Target: large ribosomal subunit protein uL10, from Bacteria candidate phyla.

Target sequence (possibly a single domain): MPKTKAQKAQQIEELAGKLSSSKAAVVAEFSALTMADLDNIRKKARDGQVSFRVVKNTLLTKAAQQAGVKDFDVSKIARQLLMATGDDEIAVSKLVYQFAQGSADRVKVYSGIIDRQVVPIDMIIQLAQLPSREELLAKVVGSLSAPISGFVRALGWPLQGFYNIVKALRESRA

Starting nanobody (numbered sequentially, like the target): QVQLVESGGGLVQPGRSLRLSCAASGYTSPFILMAWYRQAPGKQRELVASILFSGSTDYADSVKGRFTISRDNGKNTVYLQMNSLKPEDTAVYYCNVNYKAYWGQGTQVTVSS

Modelled complex:
């Protein structure tokens, strides 16, 4: 049943509120998810204090504009969208990325929004690969020997992408 | 090859302040995570503070309110402002980027009368 004008306006306001009040949002496109799939990610979202919902692309586009998120328009995406939000950008990124990795291509990370600025997918992937905040705070790193890491791992970050991220974040703070 | 150089350590009296710096050289890419760890004699290395590229920070409970981490993404440099230093803060302080990937040589901080 199509939503009334008042119902659409309420959903836009709710989505804009989540975008404005959250440190991070990750948007993914999906198809062919079952209720069991959705229940599974909802359970994991609750455990991680991450808000999760299926969102309408045109409403999310309007909500992002209302929240002051520039250069975010998903109105022309044909697949269905989901959005995860929260104050821990590592937890939000892990939830969606891990769900996508286990989905047999039914879920694909589309975009990330951090501090109301759109960020590249590569940043979301890298955030998802970090240890959780609890692990970072609890982890005791033993040995006096510094870990030796390969030259190639340090160069695996795309230089152009990082420069663009730095520039975008600096402009957003002004 | 990434090199991390810490500076700013030293011997100070309790209640005083120090500011540590860590500059990454060899590459111009900003790192997603930069952090300070410390290791006191006879203890294991522990996280003091971390900062993400976005500016999001976390602190060990023992330093909250006294220490402030910050970063300059344009210079690939992370800072640790250490105020109200206590003898318990005595340790070698290590700069770290991208969790376990790269470590500095360490800089000694000694807080003593």
């Amino acid at each position: 049943m199509p939503k009334t004008k008042a119902q659409k306006a309420q959903q836009i306001e709710e989505l804009a509120g989540k975008l404005s009040s959250s440190k991070a949002a990750v948007v993914a496109e999906f198809s062919a998810l079952t209720m069991a799939d959705l229940d599974n990610i909802r359970k994991k979202a609750r455990d991680g204090q991450v808000s999760f919902r299926v969102v309408k692309n045109t409403l999310l586009t309007k909500a992002a504009q209302q929240a002051g998120v520039k250069d975010f328009d998903v109105s022309k995406i044909a697949r269905q969208l989901l959005m995860a939000t929260g104050d821990d950008e590592i937890a939000v990124s892990k939830l969606v990325y891990q769900f996508a990795q286990g989905s047999a291509d039914r879920v694909k990370v589309y975009s990330g929004i951090i501090d109301r600025q759109v960020v590249p997918i590569d940043m979301i992937i890298q955030l998802a690969q970090l240890p959780s905040r609890e692990e970072l705070l609890a982890k005791v790193v033993g040995s006096l020997s510094a870990p030796i890491s390969g030259f190639v791992r340090a160069l695996g970050w795309p230089l152009q992408g990082f420069y663009n991220i730095v520039k975008a974040l600096r402009e957003s703070r002004a | 090859q990434v090199q991390l150089v810490e500076s700013g350590g030293g011997l100070v009296q309790p209640g005083r302040s120090l500011r540590l710096s860590c500059a990454a050289s060899g590459y111009t890419s900003p790192f997603i995570l930069m952090a300070w760890y410390r290791q006191a004699p006879g203890k294991q290395r522990e996280l003091v503070a971390s900062i993400l590229f976005s500016g999001s920070t976390d602190y060990a409970d023992s330093v909250k309110g006294r220490f402030t981490i910050s970063r300059d993404n344009g210079k690939n440099t992370v800072y640790l402002q250490m105020n109200s230093l206590k003898p318990e803060d005595t340790a070698v302080y290590y700069c770290n980027v991208n969790y376990k990937a790269y470590w500095g040589q360490g800089t000694q901080v000694t807080v003593s009368s």

Structures and changes in binding were all predicted by computation; nothing was measured at the bench.

## Mutant 1: Pro30→Arg

Pro30→Arg in CDR1 seemed to leave predicted affinity higher than that of the starting nanobody. The proline had no stable contact, whereas the arginine formed a salt bridge with target Asp122 and lay against Met123. The pose shifted, bringing binder Phe53 onto target Ile114 and Leu127 and taking binder Leu52 off target Ile90. The gain could have come from the new contacts or simply from removing a proline that constrained the loop. This mutant became the reference.

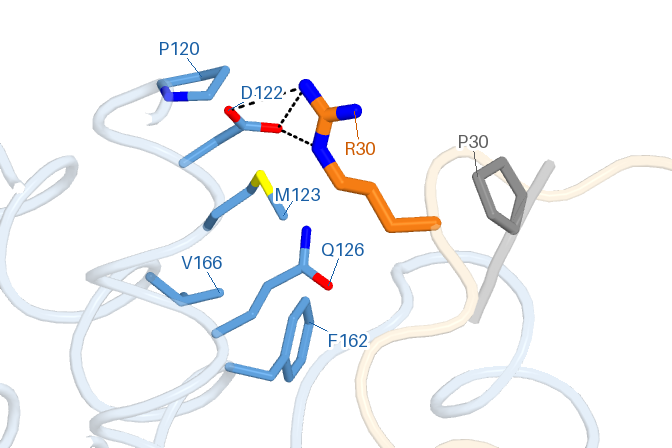
Pro30→Arg near target Asp122 and Met123, with the old side chain gray, the new one orange and target residues blue. Only one of the repeated predictions is pictured each time, with dashes for its possible hydrogen bonds; some don't hold up in repeat predictions, and the text doesn't count them.

## Mutant 2: Ser54→Gly

With Ser54→Gly in CDR2, the nanobody was predicted to bind far more loosely than the reference. The serine had made a backbone hydrogen bond to target Lys23 and a hydrogen bond to Glu89; glycine only grazed them. Binder Leu33 and Leu47 also lost target Leu136, and binder Phe53 lost target Ile114. The small hydroxyl side chain probably helped hold the loop in place, and it was retained.

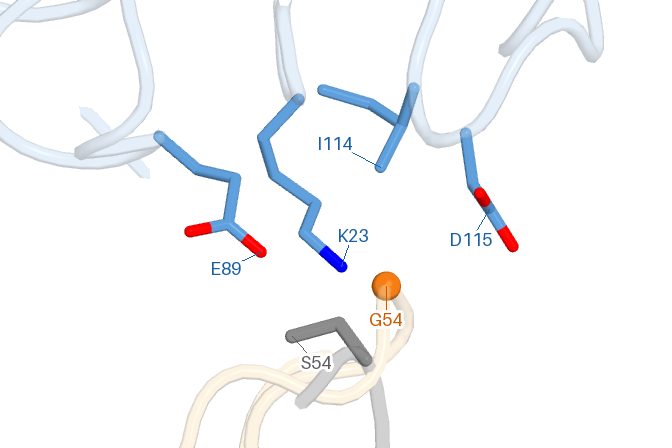
Ser54→Gly beside target Lys23, Glu89, Ile114 and Asp115.

## Mutant 3: Ala101→Asp

Compared with the reference, the binder carrying Ala101→Asp in CDR3 showed a gain in predicted affinity. Neither residue had a lasting contact with the target, and although the pose moved, the contacts did not explain the gain. The new reference was Pro30→Arg/Ala101→Asp.

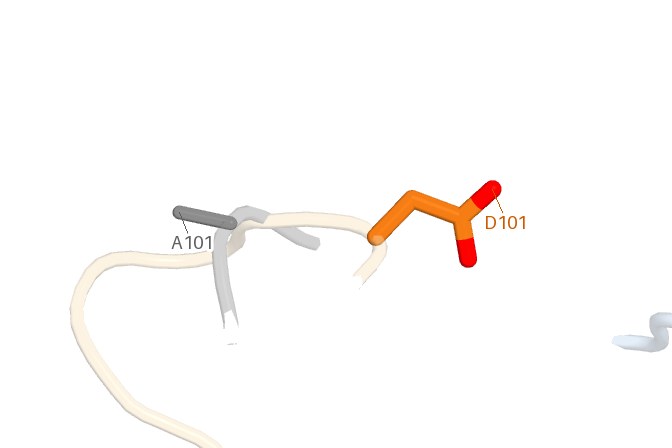
Ala101→Asp, with the old binder overlaid on the new pose and no target residue near enough to show.

## Mutant 4: Tyr59→Phe

Tyr59→Phe in CDR2 appeared inconsequential for predicted binding. Both rings only brushed target Leu137, so the tyrosine hydroxyl probably contributed little at this edge of the interface. The reference stayed the same.

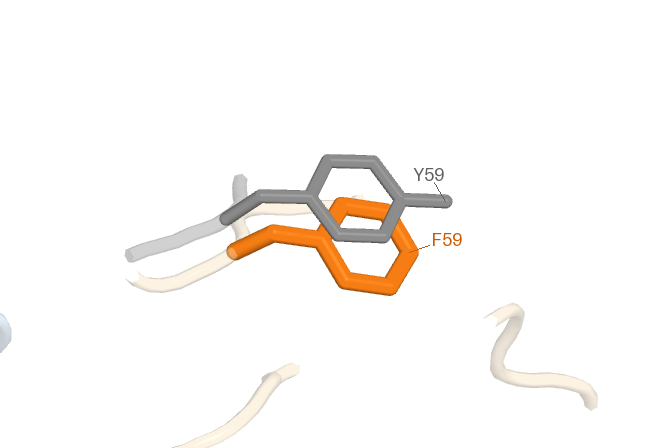
Tyr59→Phe, with no target residue in drawing range.

## Mutant 5: Leu52→Asp

Leu52→Asp in CDR2 seemed to leave predicted affinity much lower. The leucine had rested against target Glu89 and Leu127, but the mutant could not be placed reliably, so its contacts were unknown. Aspartate would plausibly give up the nonpolar packing and put a negative charge beside Glu89. The mutation was dropped.

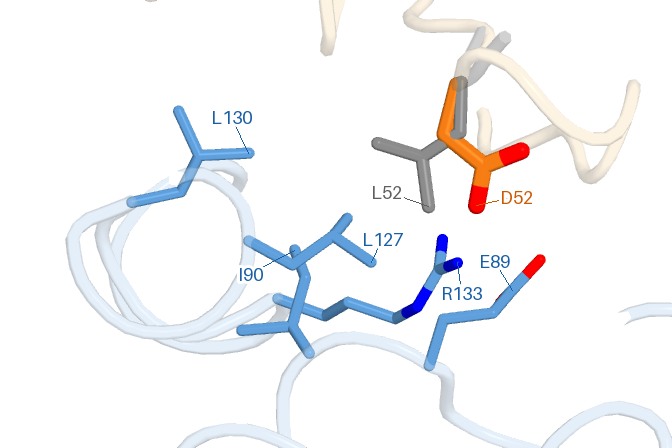
Leu52→Asp, overlaid on the reference pose, near target Glu89, Ile90 and Leu127.

## Mutant 6: Thr57→Ser

With Thr57→Ser in CDR2, modelled binding was about as tight as in the reference. The threonine had made only glancing contact with target Arg133, and the serine made no consistent contact. A backbone hydrogen bond between binder Arg45 and target Val141 also disappeared, at no evident cost. Thr57 was kept.

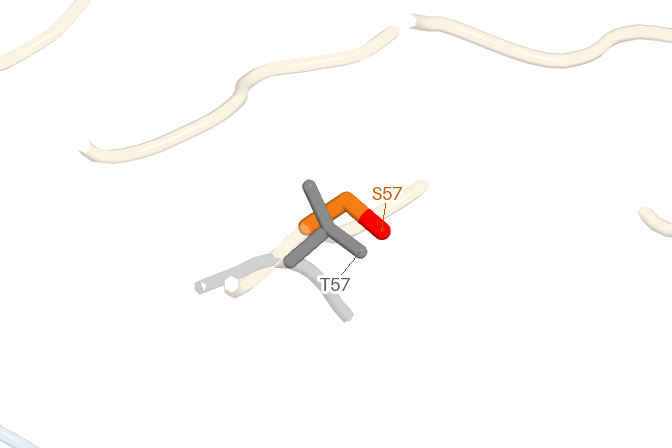
Thr57→Ser, with no target residue close enough to appear.

## Mutant 7: Tyr99→Arg

Against the reference, the binder carrying Tyr99→Arg in CDR3 showed a large loss of predicted affinity. The tyrosine had packed against target Pro131 and Leu136. In a different pose, the arginine touched both, along with Ile90, Ser132 and Arg133, and hydrogen-bonded to the Pro131 backbone, but its positive charge lay close to that of Arg133. The extra contacts apparently could not replace an uncharged aromatic ring on this nonpolar patch. The mutation was not adopted.

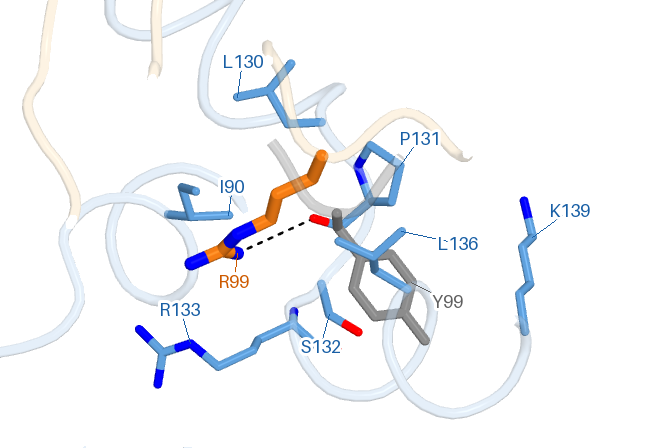
Tyr99→Arg among target Pro131, Ser132, Arg133 and Leu136.

## Mutant 8: Ile32→Leu

Ile32→Leu in CDR1 appeared to make little difference to predicted binding. Both isomers lay against target Met123, Gln126 and Leu127, suggesting that this helix surface accepted either shape. Binder Arg30 gained a hydrogen bond to target Gln126, while binder Gln44, Arg45 and Leu52 lost contacts with target Val140, Val141 and Leu127, respectively. The reference kept Ile32.

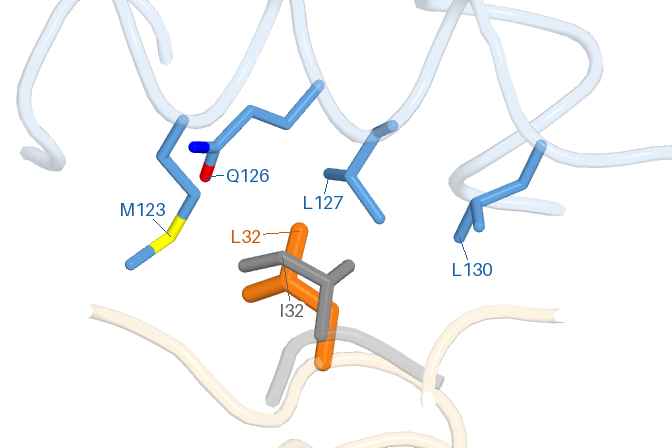
Ile32→Leu against target Met123, Gln126 and Leu127.

## Mutant 9: Ser56→Arg

Ser56→Arg in CDR2 seemed to lower predicted affinity. The serine's hydrogen bond to target Glu89 gave way to a salt bridge, and the arginine also hydrogen-bonded to the backbone of target Asp87. However, it pressed against the like-charged target Arg133, while binder Leu52 lost target Leu127 and binder Ser54 lost its bond to target Lys23. The larger side chain probably displaced the loop, with repulsion perhaps adding to the cost. Ser56 stayed.

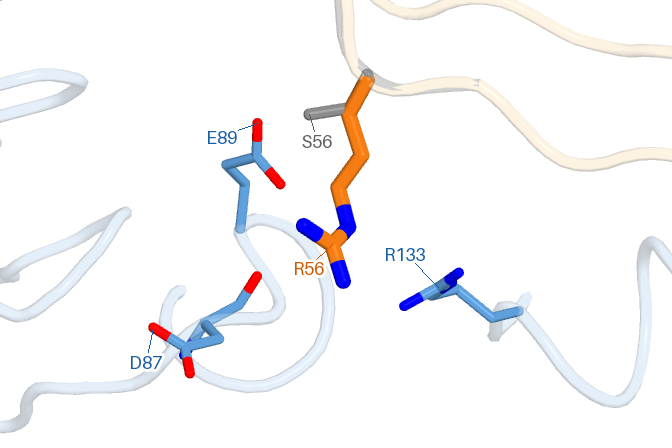
Ser56→Arg near target Asp87, Glu89 and Arg133, with the old binder overlaid on the new pose.

## Mutant 10: Asp58→Leu

With Asp58→Leu in CDR2, the nanobody was predicted to bind more tightly than the reference. The aspartate had formed a salt bridge with target Arg133. Leucine gave that up but still lay against Arg133 and also reached Leu136 and Leu137, while the backbone bond from binder Arg45 to target Val141 was lost. Covering the nonpolar face of this helix was probably worth more than the charge pair. The reference became Pro30→Arg/Asp58→Leu/Ala101→Asp.

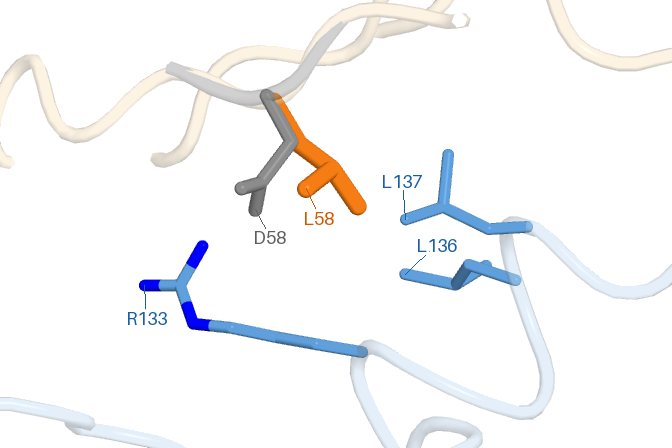
Asp58→Leu against target Arg133, Leu136 and Leu137, with the old binder overlaid on the new pose.

## Mutant 11: Tyr99→Arg

Compared with the new reference, the binder carrying Tyr99→Arg showed a large loss of computed affinity. This time the arginine held no stable contact, leaving the tyrosine's packing on target Pro131 and Leu136 unreplaced. A large loss in both backgrounds pointed to the missing ring more than to any particular clash. Tyr99 was retained.

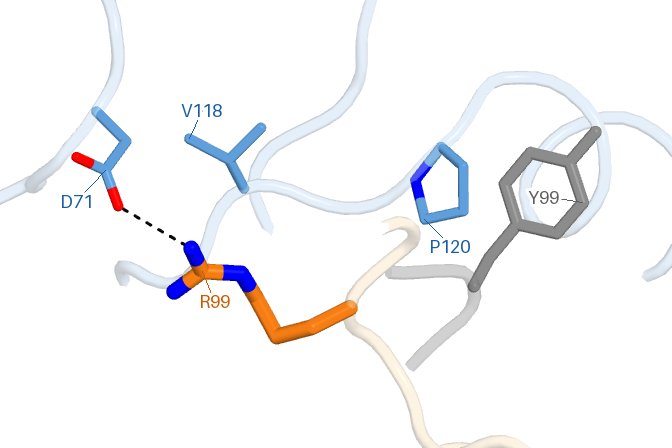
Tyr99→Arg with target Asp71, Val118 and Pro120, the old binder overlaid on the new pose.

## Mutant 12: Ser56→Tyr

Ser56→Tyr appeared highly detrimental to predicted binding. The serine had hydrogen-bonded to target Glu89, and no trustworthy pose emerged for the tyrosine mutant. Together with the arginine result, this suggested that position 56 had little room for a large side chain, charged or not. The reference was unchanged.

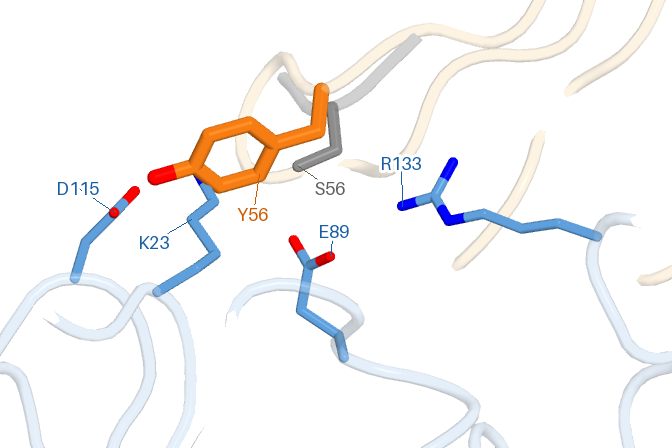
Ser56→Tyr, overlaid on the reference pose, near target Lys23, Glu89, Asp115 and Arg133.

## Mutant 13: Tyr99→Lys

Tyr99→Lys seemed to leave predicted affinity lower, though less sharply than arginine had. Lysine kept the contacts with target Pro131 and Leu136, and binder Gln44 picked up target Val141. A flexible, charged chain presumably covered the patch less well than a flat ring. The mutation was set aside.

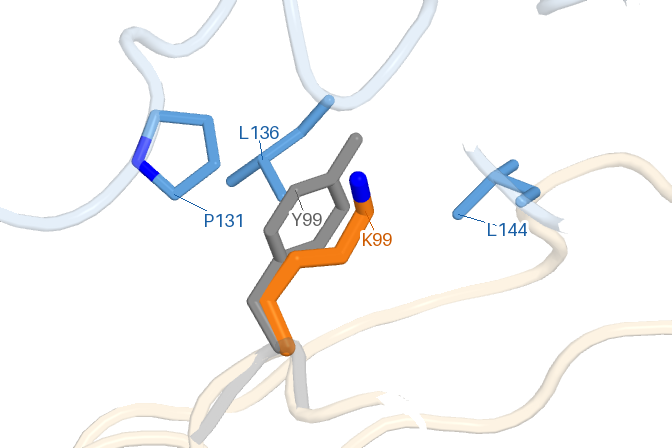
Tyr99→Lys near target Pro131, Leu136 and Leu144, with the old binder overlaid on the new pose.

## Mutant 14: Arg30→Thr

With Arg30→Thr, predicted binding was much like that of the reference. Threonine lost both the salt bridge to target Asp122 and the packing on Met123, so these were apparently dispensable in this background. The earlier gain may therefore have owed more to removing proline than to adding arginine. Arg30 remained in the reference.

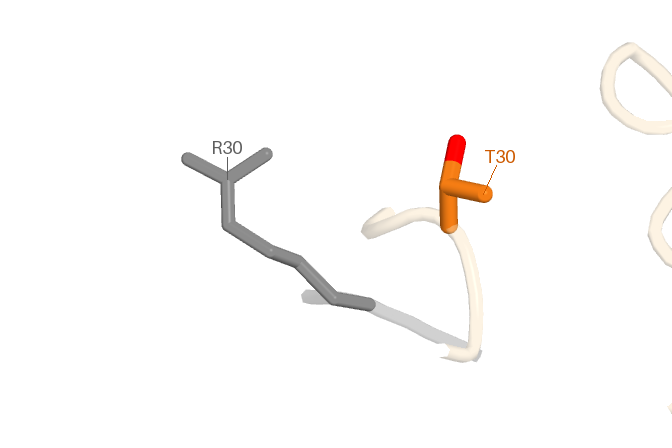
Arg30→Thr, with the old binder overlaid on the new pose and no target residue near enough to draw.

## Mutant 15: Ser54→Asp

Relative to the reference, the binder carrying Ser54→Asp showed a large loss of predicted affinity. The serine had bonded to target Lys23 and Glu89, whereas the mutant's placement was too uncertain to read contacts from. Like glycine, aspartate lacked the hydroxyl that could donate a hydrogen bond to Glu89, and its charge would likely be repelled there. Ser54 was kept.

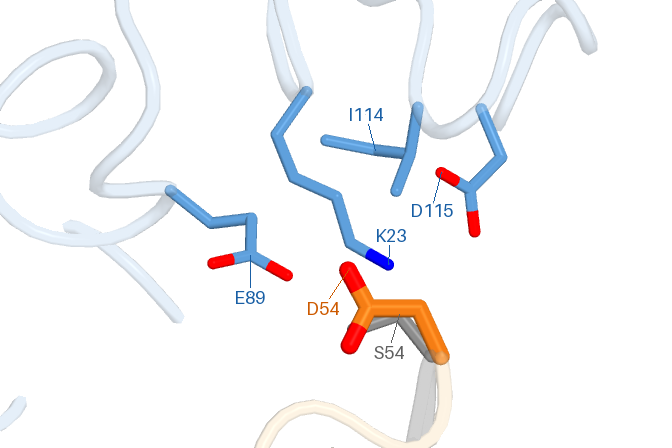
Ser54→Asp, overlaid on the reference pose, beside target Lys23, Glu89, Ile114 and Asp115.

## What the predictions favored

The best design was Pro30→Arg/Asp58→Leu/Ala101→Asp, with a confidently modelled interface and predicted binding far better than at the start.

Final sequence: QVQLVESGGGLVQPGRSLRLSCAASGYTSRFILMAWYRQAPGKQRELVASILFSGSTLYADSVKGRFTISRDNGKNTVYLQMNSLKPEDTAVYYCNVNYKDYWGQGTQVTVSS

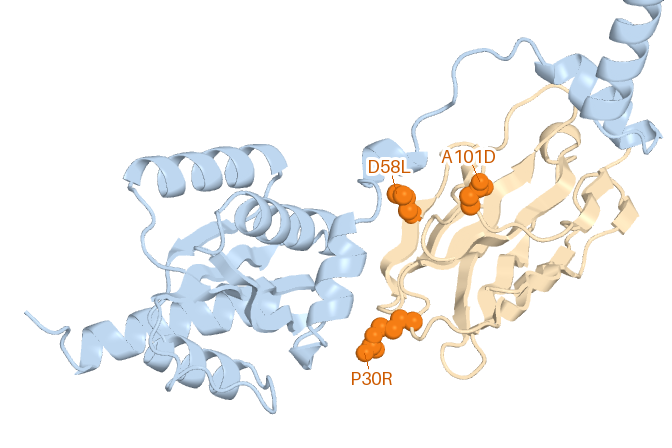
The final complex, with the target pale blue, the binder pale orange and the mutated side chains as orange spheres.

The predictions favored nonpolar cover for the target's hydrophobic surfaces. Binder Leu58 lay on target Arg133, Leu136 and Leu137, aromatic Tyr99 on Pro131 and Leu136, and Leu52 on Glu89 and Leu127. Either isoleucine or leucine served at binder position 32, against target Met123, Gln126 and Leu127. Binder Leu33, Gln44, Leu47 and Phe53 added packing but were never varied.

Around target Lys23 and Glu89, the models preferred small hydrogen-bonding serines at binder positions 54 and 56. Position 30 did equally well with arginine or threonine, positions 57 and 59 tolerated conservative swaps, and Asp101 helped for no visible reason.

The changes to avoid, by these predictions, were aspartate at binder position 52 or 54, glycine at 54, bulk at 56 and positive charge at 99. A salt bridge alone was a poor guide to predicted affinity on this target.